A site that mixes charged side chains, exposed aromatic rings and open stretches of backbone poses a chemical problem: a binder must cover the nonpolar surface while compensating polar groups for the water they lose. Here the site belongs to a bacterial GST N-terminal domain-containing protein, and the binder is a nanobody. All structures and effects on binding are computed, and none has been tested experimentally.

Target sequence: MSETQEVTVYSRNHCPYCDQVKKYLQTNNIEYVEKNVELNEAFAEELWNMGMQSVPVTVIGENKILGMNVTKFKQVLNL

Starting nanobody: EVQLVESGGGLVQPGRSLTLSCAASGSISRFYYTGWYRQAPGKQRELVAAIFLHFTRSADSVKGRFTISRDNAKNSIYLQMNSLRPEDTALYYCARLPLDAYGENYWGQGTQVTVSS

Structure prediction before any mutation:
Amino acid sequence: MSETQEVTVYSRNHCPYCDQVKKYLQTNNIEYVEKNVELNEAFAEELWNMGMQSVPVTVIGENKILGMNVTKFKQVLNL
Amino acid sequence: EVQLVESGGGLVQPGRSLTLSCAASGSISRFYYTGWYRQAPGKQRELVAAIFLHFTRSADSVKGRFTISRDNAKNSIYLQMNSLRPEDTALYYCARLPLDAYGENYWGQGTQVTVSS
């Protein structure tokens, strides 16, 4: 019934591109978990361990999407 | 609005050590990706070492020899360079890298390190 693929958005405070990603997912009725790296150092460690240094990063299964990349979102989410 | 000032460069013999310092006028809080880059004449600027929170990363060419650290009280980052080699000769830059995907780096003016006998 529900989508089996978990969507996680790594974000920070005062991040316009993070807001764009969240709005894009909301507009397309995609549920997601937000991990704000300023609220929990464990989330920042997860970002670092992925080899990333910037937000937003959206993780969908094995896919890691940096920034607001509509083409990649459409591919991965079959939109 | 953030200014970065590098110091500690100089002429040293191979095998010796040198410590570079980078002082900032604005915050280099632990939530910013900060680090050291270097550029030799005719080469592209390359990452040497970086620090984010308590995590560090360094280029393969300097692993085991160079160590980055941060002192938040002094609003500074440091690069400890041991076992220096002639190929480490370069202009060394301190940088504050943005946490945002499309942000821009803030760079210092650089400090010269020359390793020669």

Numbering runs sequentially along each chain and follows no antibody scheme. Mutations are always in the binder, and each mutant is made from the baseline, the best design so far. The baseline changes only when a mutant is predicted to beat it.

Problem: A mutant changes leucine 99 to tyrosine and aspartate 100 to glutamate in CDR3. Leu99 rests against target Arg12 and shares a backbone hydrogen bond with target Val55, while Asp100 forms a salt bridge with Arg12. Is the mutant at least as good as the baseline?

Solution: Yes, it is predicted to roughly match it, so the starting design stays. Those interactions survive, and Glu100 also reaches target Cys15. Keeping a bulky side chain and a negative charge probably preserves the fit.

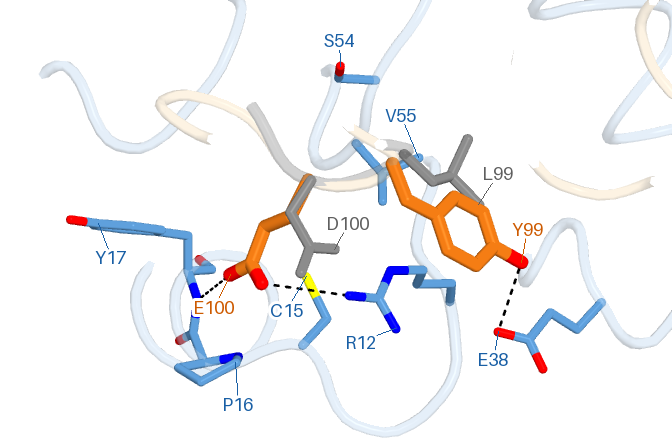
Leucine 99 to tyrosine and aspartate 100 to glutamate, with old side chains gray, new ones orange, and target residues including Arg12, Cys15 and Val55 blue. These views use one predicted model apiece and draw its polar contacts as dashes; some don't hold up in repeat predictions, and the text doesn't count them.

Problem: In CDR1, Tyr33 lies against target Trp48 and Gln53. Does changing tyrosine 33 to threonine give a stronger binder or a weaker one?

Solution: A far stronger one in the prediction, and it becomes the baseline. Thr33 keeps only the Gln53 contact. Since less contact works better, the tyrosine ring may have been crowding this patch.

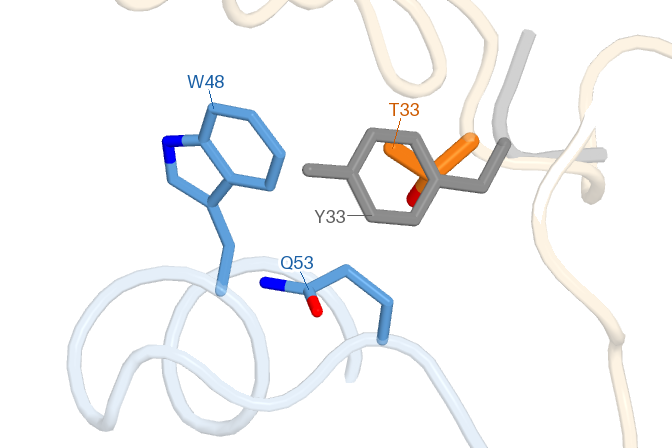
Tyrosine 33 to threonine, beside target Trp48 and Gln53.

Problem: Arg57 in CDR2 leans on target Trp48 and hydrogen-bonds to its backbone, while the backbone of Pro98 in CDR3 bonds to target Ser54. Does changing arginine 57 to lysine and proline 98 to isoleucine make the binder better or worse?

Solution: Far worse, by prediction. The mutant cannot be placed reliably on the target, so its contacts are unknown. Losing arginine's flat, hydrogen-bonding head or proline's rigidity could each be responsible.

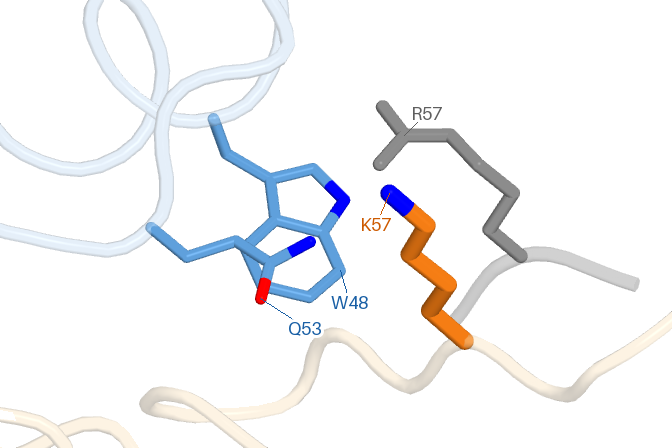
Arginine 57 to lysine, near target Trp48 and Gln53.

Problem: Binder Leu99 contacts target Arg12 and the Val55 backbone. Should leucine 99 to aspartate go into affinity maturation?

Solution: No, it is expected to undermine binding. Asp99 gains a salt bridge with Arg12, but both it and binder Ala101 lose their backbone bonds to Val55. The new charge pair may pull the loop out of register.

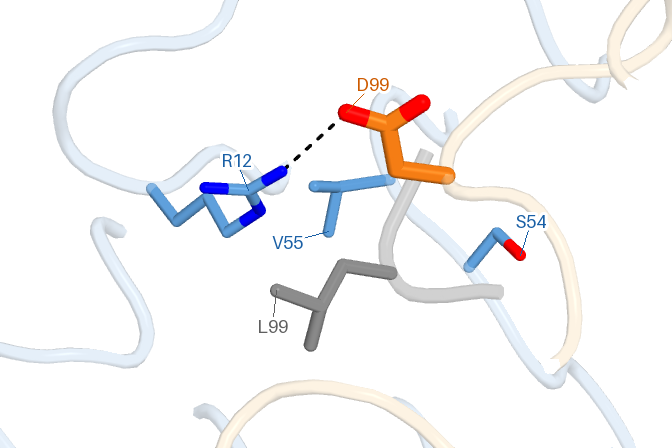
Leucine 99 to aspartate, with target Arg12, Ser54 and Val55.

Problem: At the same spot beside target Arg12 and Val55, a mutant changes leucine 99 to phenylalanine. Does it reach the bar set by the baseline?

Solution: Yes, its computed binding is about equal, though it is not carried forward. Phe99 keeps leucine's interactions and adds packing against target Val37 and Val55. There seems to be room for a ring, but little reward.

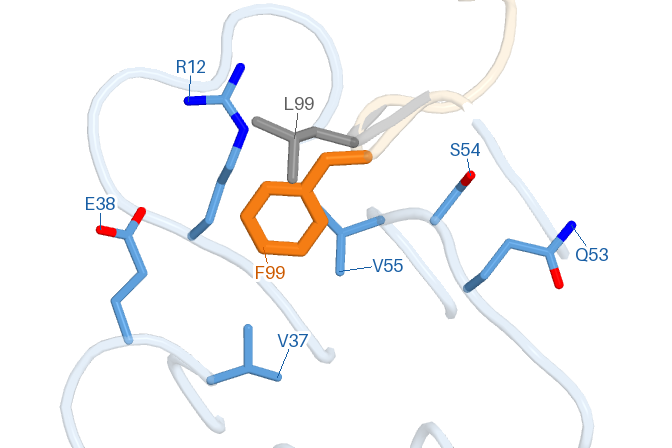
Leucine 99 to phenylalanine, among target residues including Arg12, Val37 and Val55.

Problem: In the baseline's CDR2, Phe52 touches target Ala44 and Trp48, and Leu53 touches target Glu41. Is a mutant with phenylalanine 52 to leucine and leucine 53 to histidine stronger or weaker?

Solution: It is modelled as much stronger, and both mutations join the baseline. Leu52 still meets Trp48, and His53 meets Glu41. Binder Thr33 now reaches Trp48, and binder Phe55 gains Glu41 and Ala44. A smaller residue at 52 may let its neighbours settle onto the helix, and histidine may suit the acidic glutamate, but their shares cannot be separated.

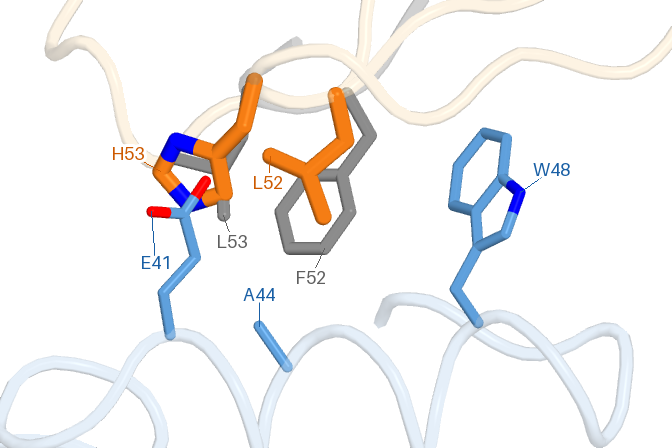
Phenylalanine 52 to leucine and leucine 53 to histidine, with target Glu41, Ala44 and Trp48.

Problem: Binder Phe55 covers target Glu41, Ala44, Glu45 and Trp48, while binder Leu99 engages target Arg12 and Val55. Do phenylalanine 55 to histidine and leucine 99 to glycine together improve or worsen the binder?

Solution: They worsen predicted binding greatly, and no dependable bound arrangement emerges. Histidine is more polar than phenylalanine, and glycine removes packing and loosens the backbone, so either could contribute.

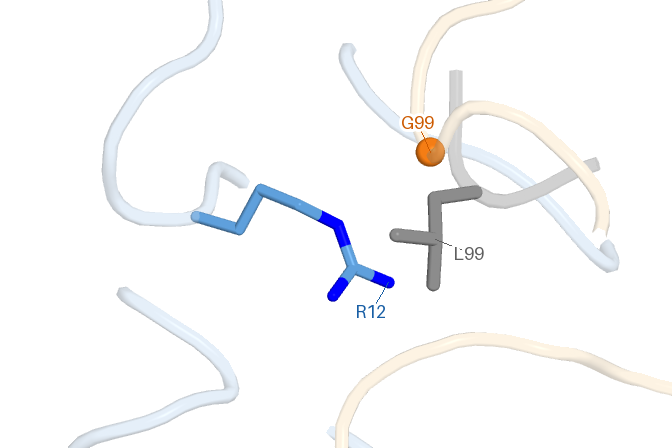
Leucine 99 to glycine, beside target Arg12.

Problem: Ser58 in CDR2 makes no lasting contact with the target. Does serine 58 to tyrosine belong in affinity maturation?

Solution: Yes, it is predicted to boost binding and enters the baseline. Tyr58 has no consistent target contact either, so the contacts do not explain the gain.

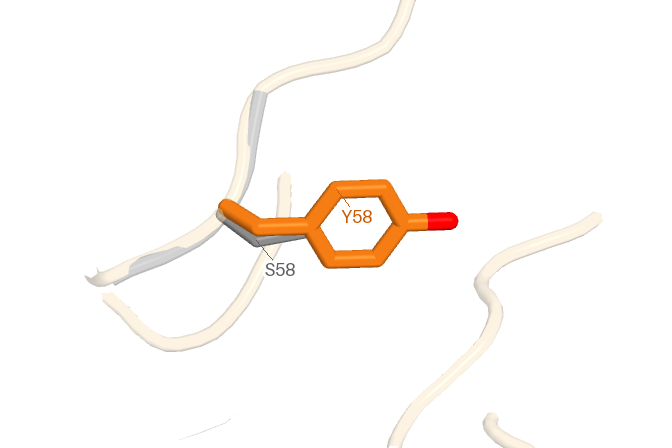
Serine 58 to tyrosine, with no target residue close enough to be drawn.

Problem: Binder Pro98 hydrogen-bonds through its backbone to target Ser54. Does a mutant with proline 98 to aspartate at least equal the baseline?

Solution: No, its predicted binding falls far short. Asp98 forms a salt bridge with target Arg12 and the binder shifts. Its Leu99 loses packing on Arg12 and the bond to target Val55, and its Arg57 loses a bond to target Gln53. Proline probably holds the loop in a shape that supports these contacts.

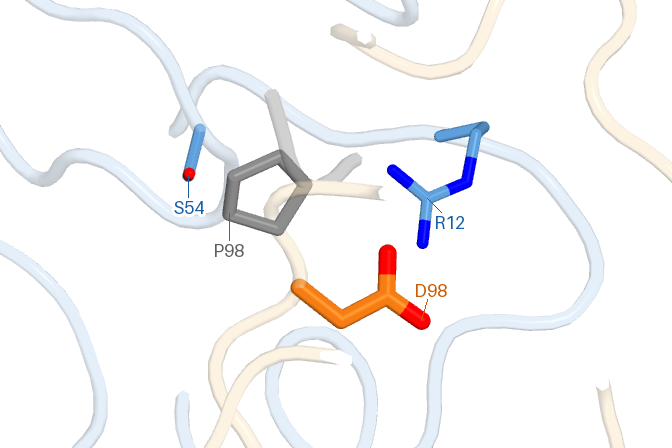
Proline 98 to aspartate, with target Arg12 and Ser54.

Problem: Phe31 in CDR1 sits against target Glu38. Does phenylalanine 31 to asparagine strengthen or weaken binding?

Solution: It weakens computed binding. Asn31 only grazes Glu38, suggesting that the short amide cannot cover the glutamate as the ring does.

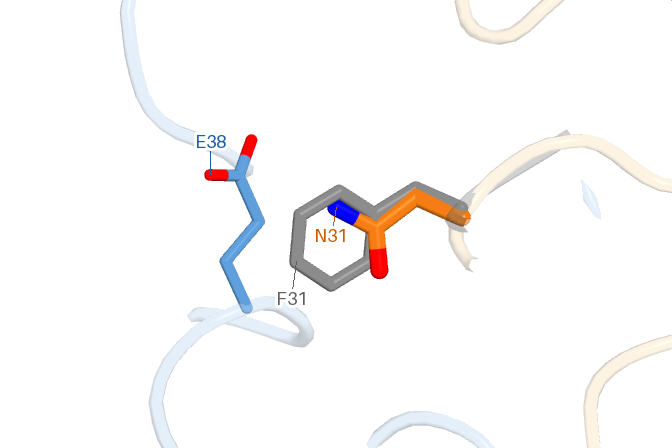
Phenylalanine 31 to asparagine, beside target Glu38.

Problem: Binder Thr33 touches target Trp48 and Gln53, and binder Phe55 currently spans target Ala44, Glu45 and Trp48. Is the binder better or worse with threonine 33 to asparagine and phenylalanine 55 to leucine?

Solution: Much worse, as modelled. Asn33 adds a hydrogen bond to Gln53, but Leu55 misses Ala44, and binder Arg57 leaves target Gly51. Poorer packing may outweigh the new bond, though neither mutation can be blamed alone.

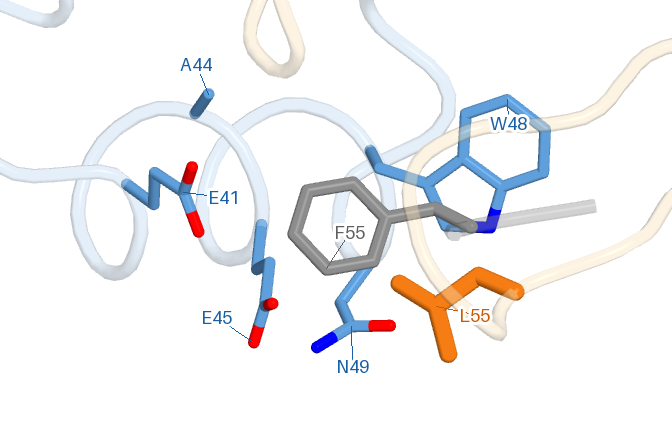
Phenylalanine 55 to leucine, with target residues including Ala44, Glu45 and Trp48.

Problem: Tyr102 in CDR3 nestles against target Tyr17 and Gly67 and hydrogen-bonds to the backbone of target Met68. Should tyrosine 102 to arginine advance to affinity maturation?

Solution: No, it is expected to damage binding severely. The mutant finds no trustworthy position on the target. A flexible, charged chain is probably a poor substitute for a ring that both packs and positions a hydroxyl.

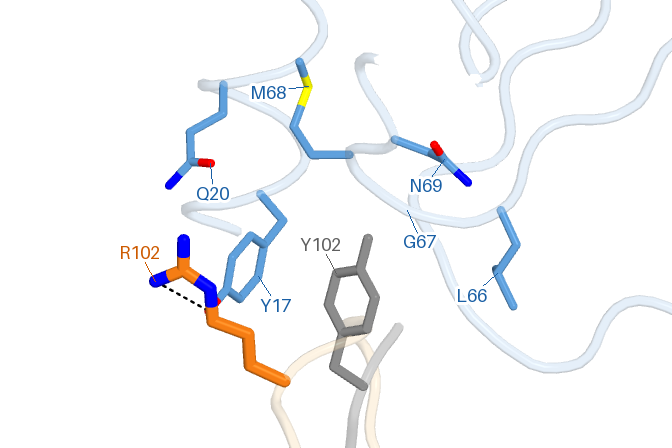
Tyrosine 102 to arginine, near target residues including Tyr17, Gly67 and Met68.

Problem: Binder Thr33 contacts target Trp48 and Gln53, while Ala50 in CDR2 just brushes Trp48. Does a mutant with threonine 33 to tyrosine and alanine 50 to phenylalanine keep up with the baseline?

Solution: No, it is predicted to fall far behind. Tyr33 touches only Gln53. Binder Phe50 and Leu47 now press on Trp48, but binder Leu52 loses its contact there, Arg57 its bond to that backbone, and Phe55 its contact with target Ala44. Two added rings probably crowd the patch, consistent with the earlier result at 33, although Phe50 is never tested alone.

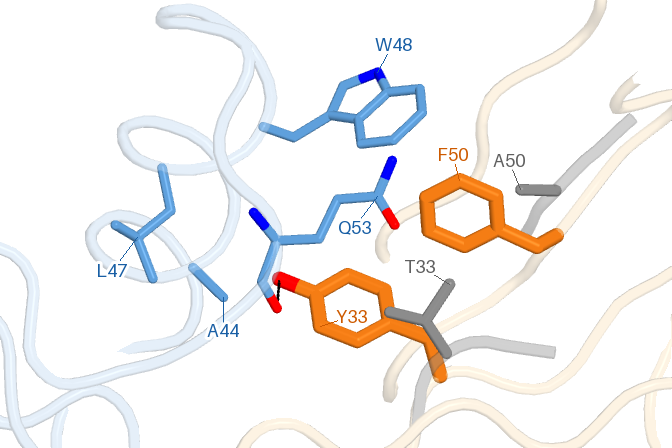
Threonine 33 to tyrosine and alanine 50 to phenylalanine, with target residues including Ala44, Trp48 and Gln53.

Problem: Binder Leu99 and Ala101 both pair with the backbone of target Val55, and they touch target Arg12 and Leu66 respectively. Do leucine 99 to glutamine and alanine 101 to asparagine yield a stronger or a weaker binder?

Solution: A far weaker one by computation, with no reliable complex to inspect. Polar amides may fit poorly here or compete with the backbone pairing, and either mutation could be the cause.

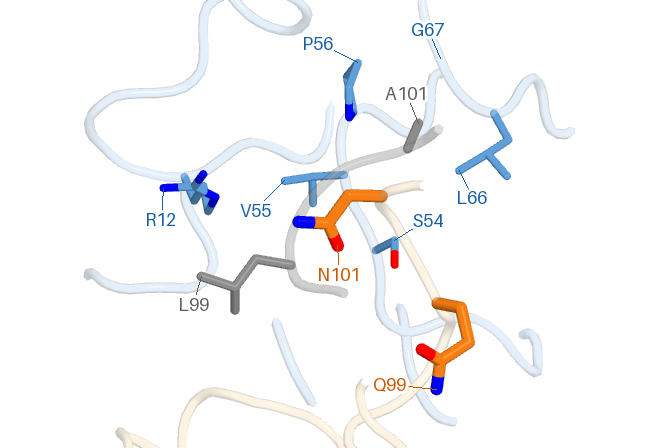
Leucine 99 to glutamine and alanine 101 to asparagine, laid onto the baseline's pose near target residues including Arg12, Val55 and Leu66.

Problem: Binder Asp100 forms a salt bridge with target Arg12. Does aspartate 100 to asparagine make a better or a worse binder?

Solution: A worse one, in the prediction. Asn100 only skims target Arg12, Cys15, Ser54 and Val55. The two side chains are nearly the same size, so the lost charge is the likely cause, which fits the earlier tolerance of glutamate.

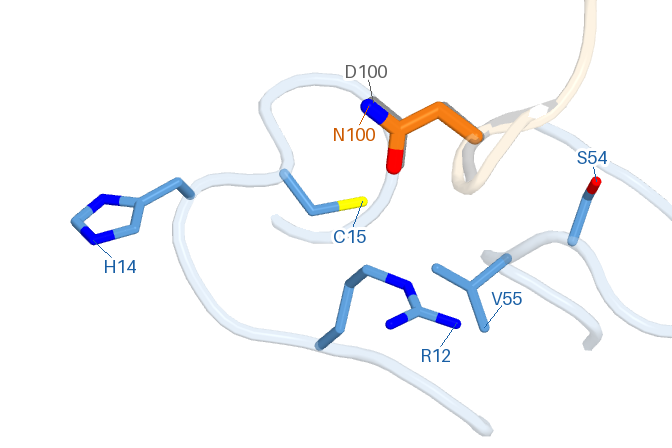
Aspartate 100 to asparagine, among target residues including Arg12, Cys15, Ser54 and Val55.

Problem: Binder Tyr102 engages target Tyr17, Gly67 and the Met68 backbone. Is tyrosine 102 to methionine worth including in affinity maturation?

Solution: No, it is predicted to reduce binding sharply. Met102 scarcely reaches Tyr17, and binder Asp100 gains contact with Tyr17 while losing its salt bridge to target Arg12. With arginine also faring badly, the position seems to need tyrosine's ring, its hydroxyl or both.

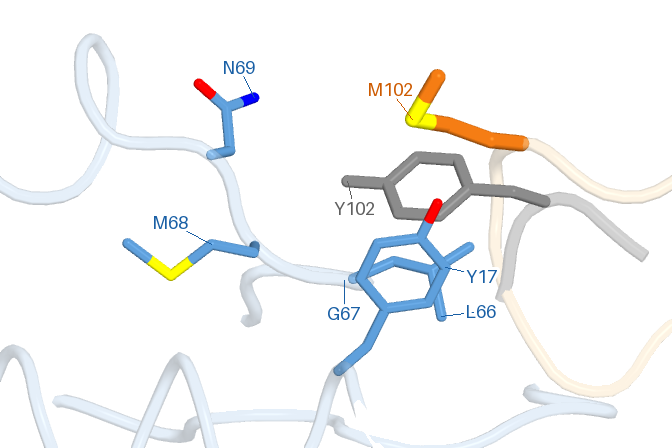
Tyrosine 102 to methionine, with target residues including Tyr17, Gly67 and Met68.

The best design overall carries tyrosine 33 to threonine, phenylalanine 52 to leucine, leucine 53 to histidine and serine 58 to tyrosine. It is predicted to bind far better than the start, and its interface is modelled with confidence.

Final nanobody: EVQLVESGGGLVQPGRSLTLSCAASGSISRFYTTGWYRQAPGKQRELVAAILHHFTRYADSVKGRFTISRDNAKNSIYLQMNSLRPEDTALYYCARLPLDAYGENYWGQGTQVTVSS

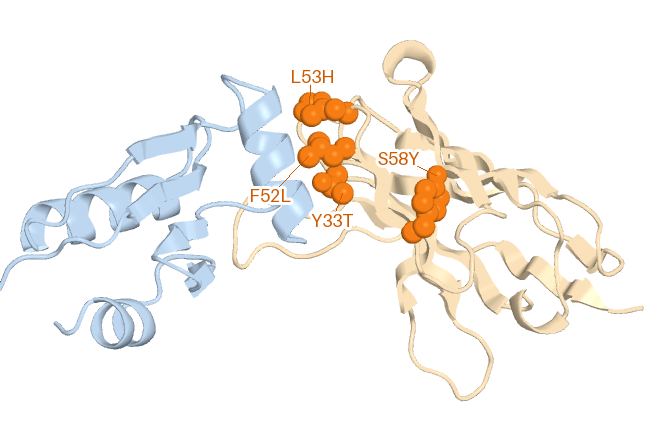
The whole final complex, with the target pale blue, the binder pale orange and the side chains that differ from the start as orange spheres.

Along the target helix bearing Trp48, the predictions favor close packing without crowding: a small threonine at binder position 33, leucine and histidine as a pair at 52 and 53, and the retained Phe55 and Arg57, although those two are changed only alongside other mutations. They also favor a ring at 31 against target Glu38 and, for unexplained reasons, tyrosine at 58.

In CDR3, they favor a loop whose residues 99 and 101 pair with the backbone of target Val55. That loop has proline at 98, leucine or an aromatic residue at 99, a negative charge at 100 for target Arg12, alanine retained at 101, and tyrosine at 102 beside target Tyr17. They argue against added bulk around target Trp48, flexible replacements for Tyr102, and aspartate at 98 or 99, where a new salt bridge comes at the expense of backbone hydrogen bonds.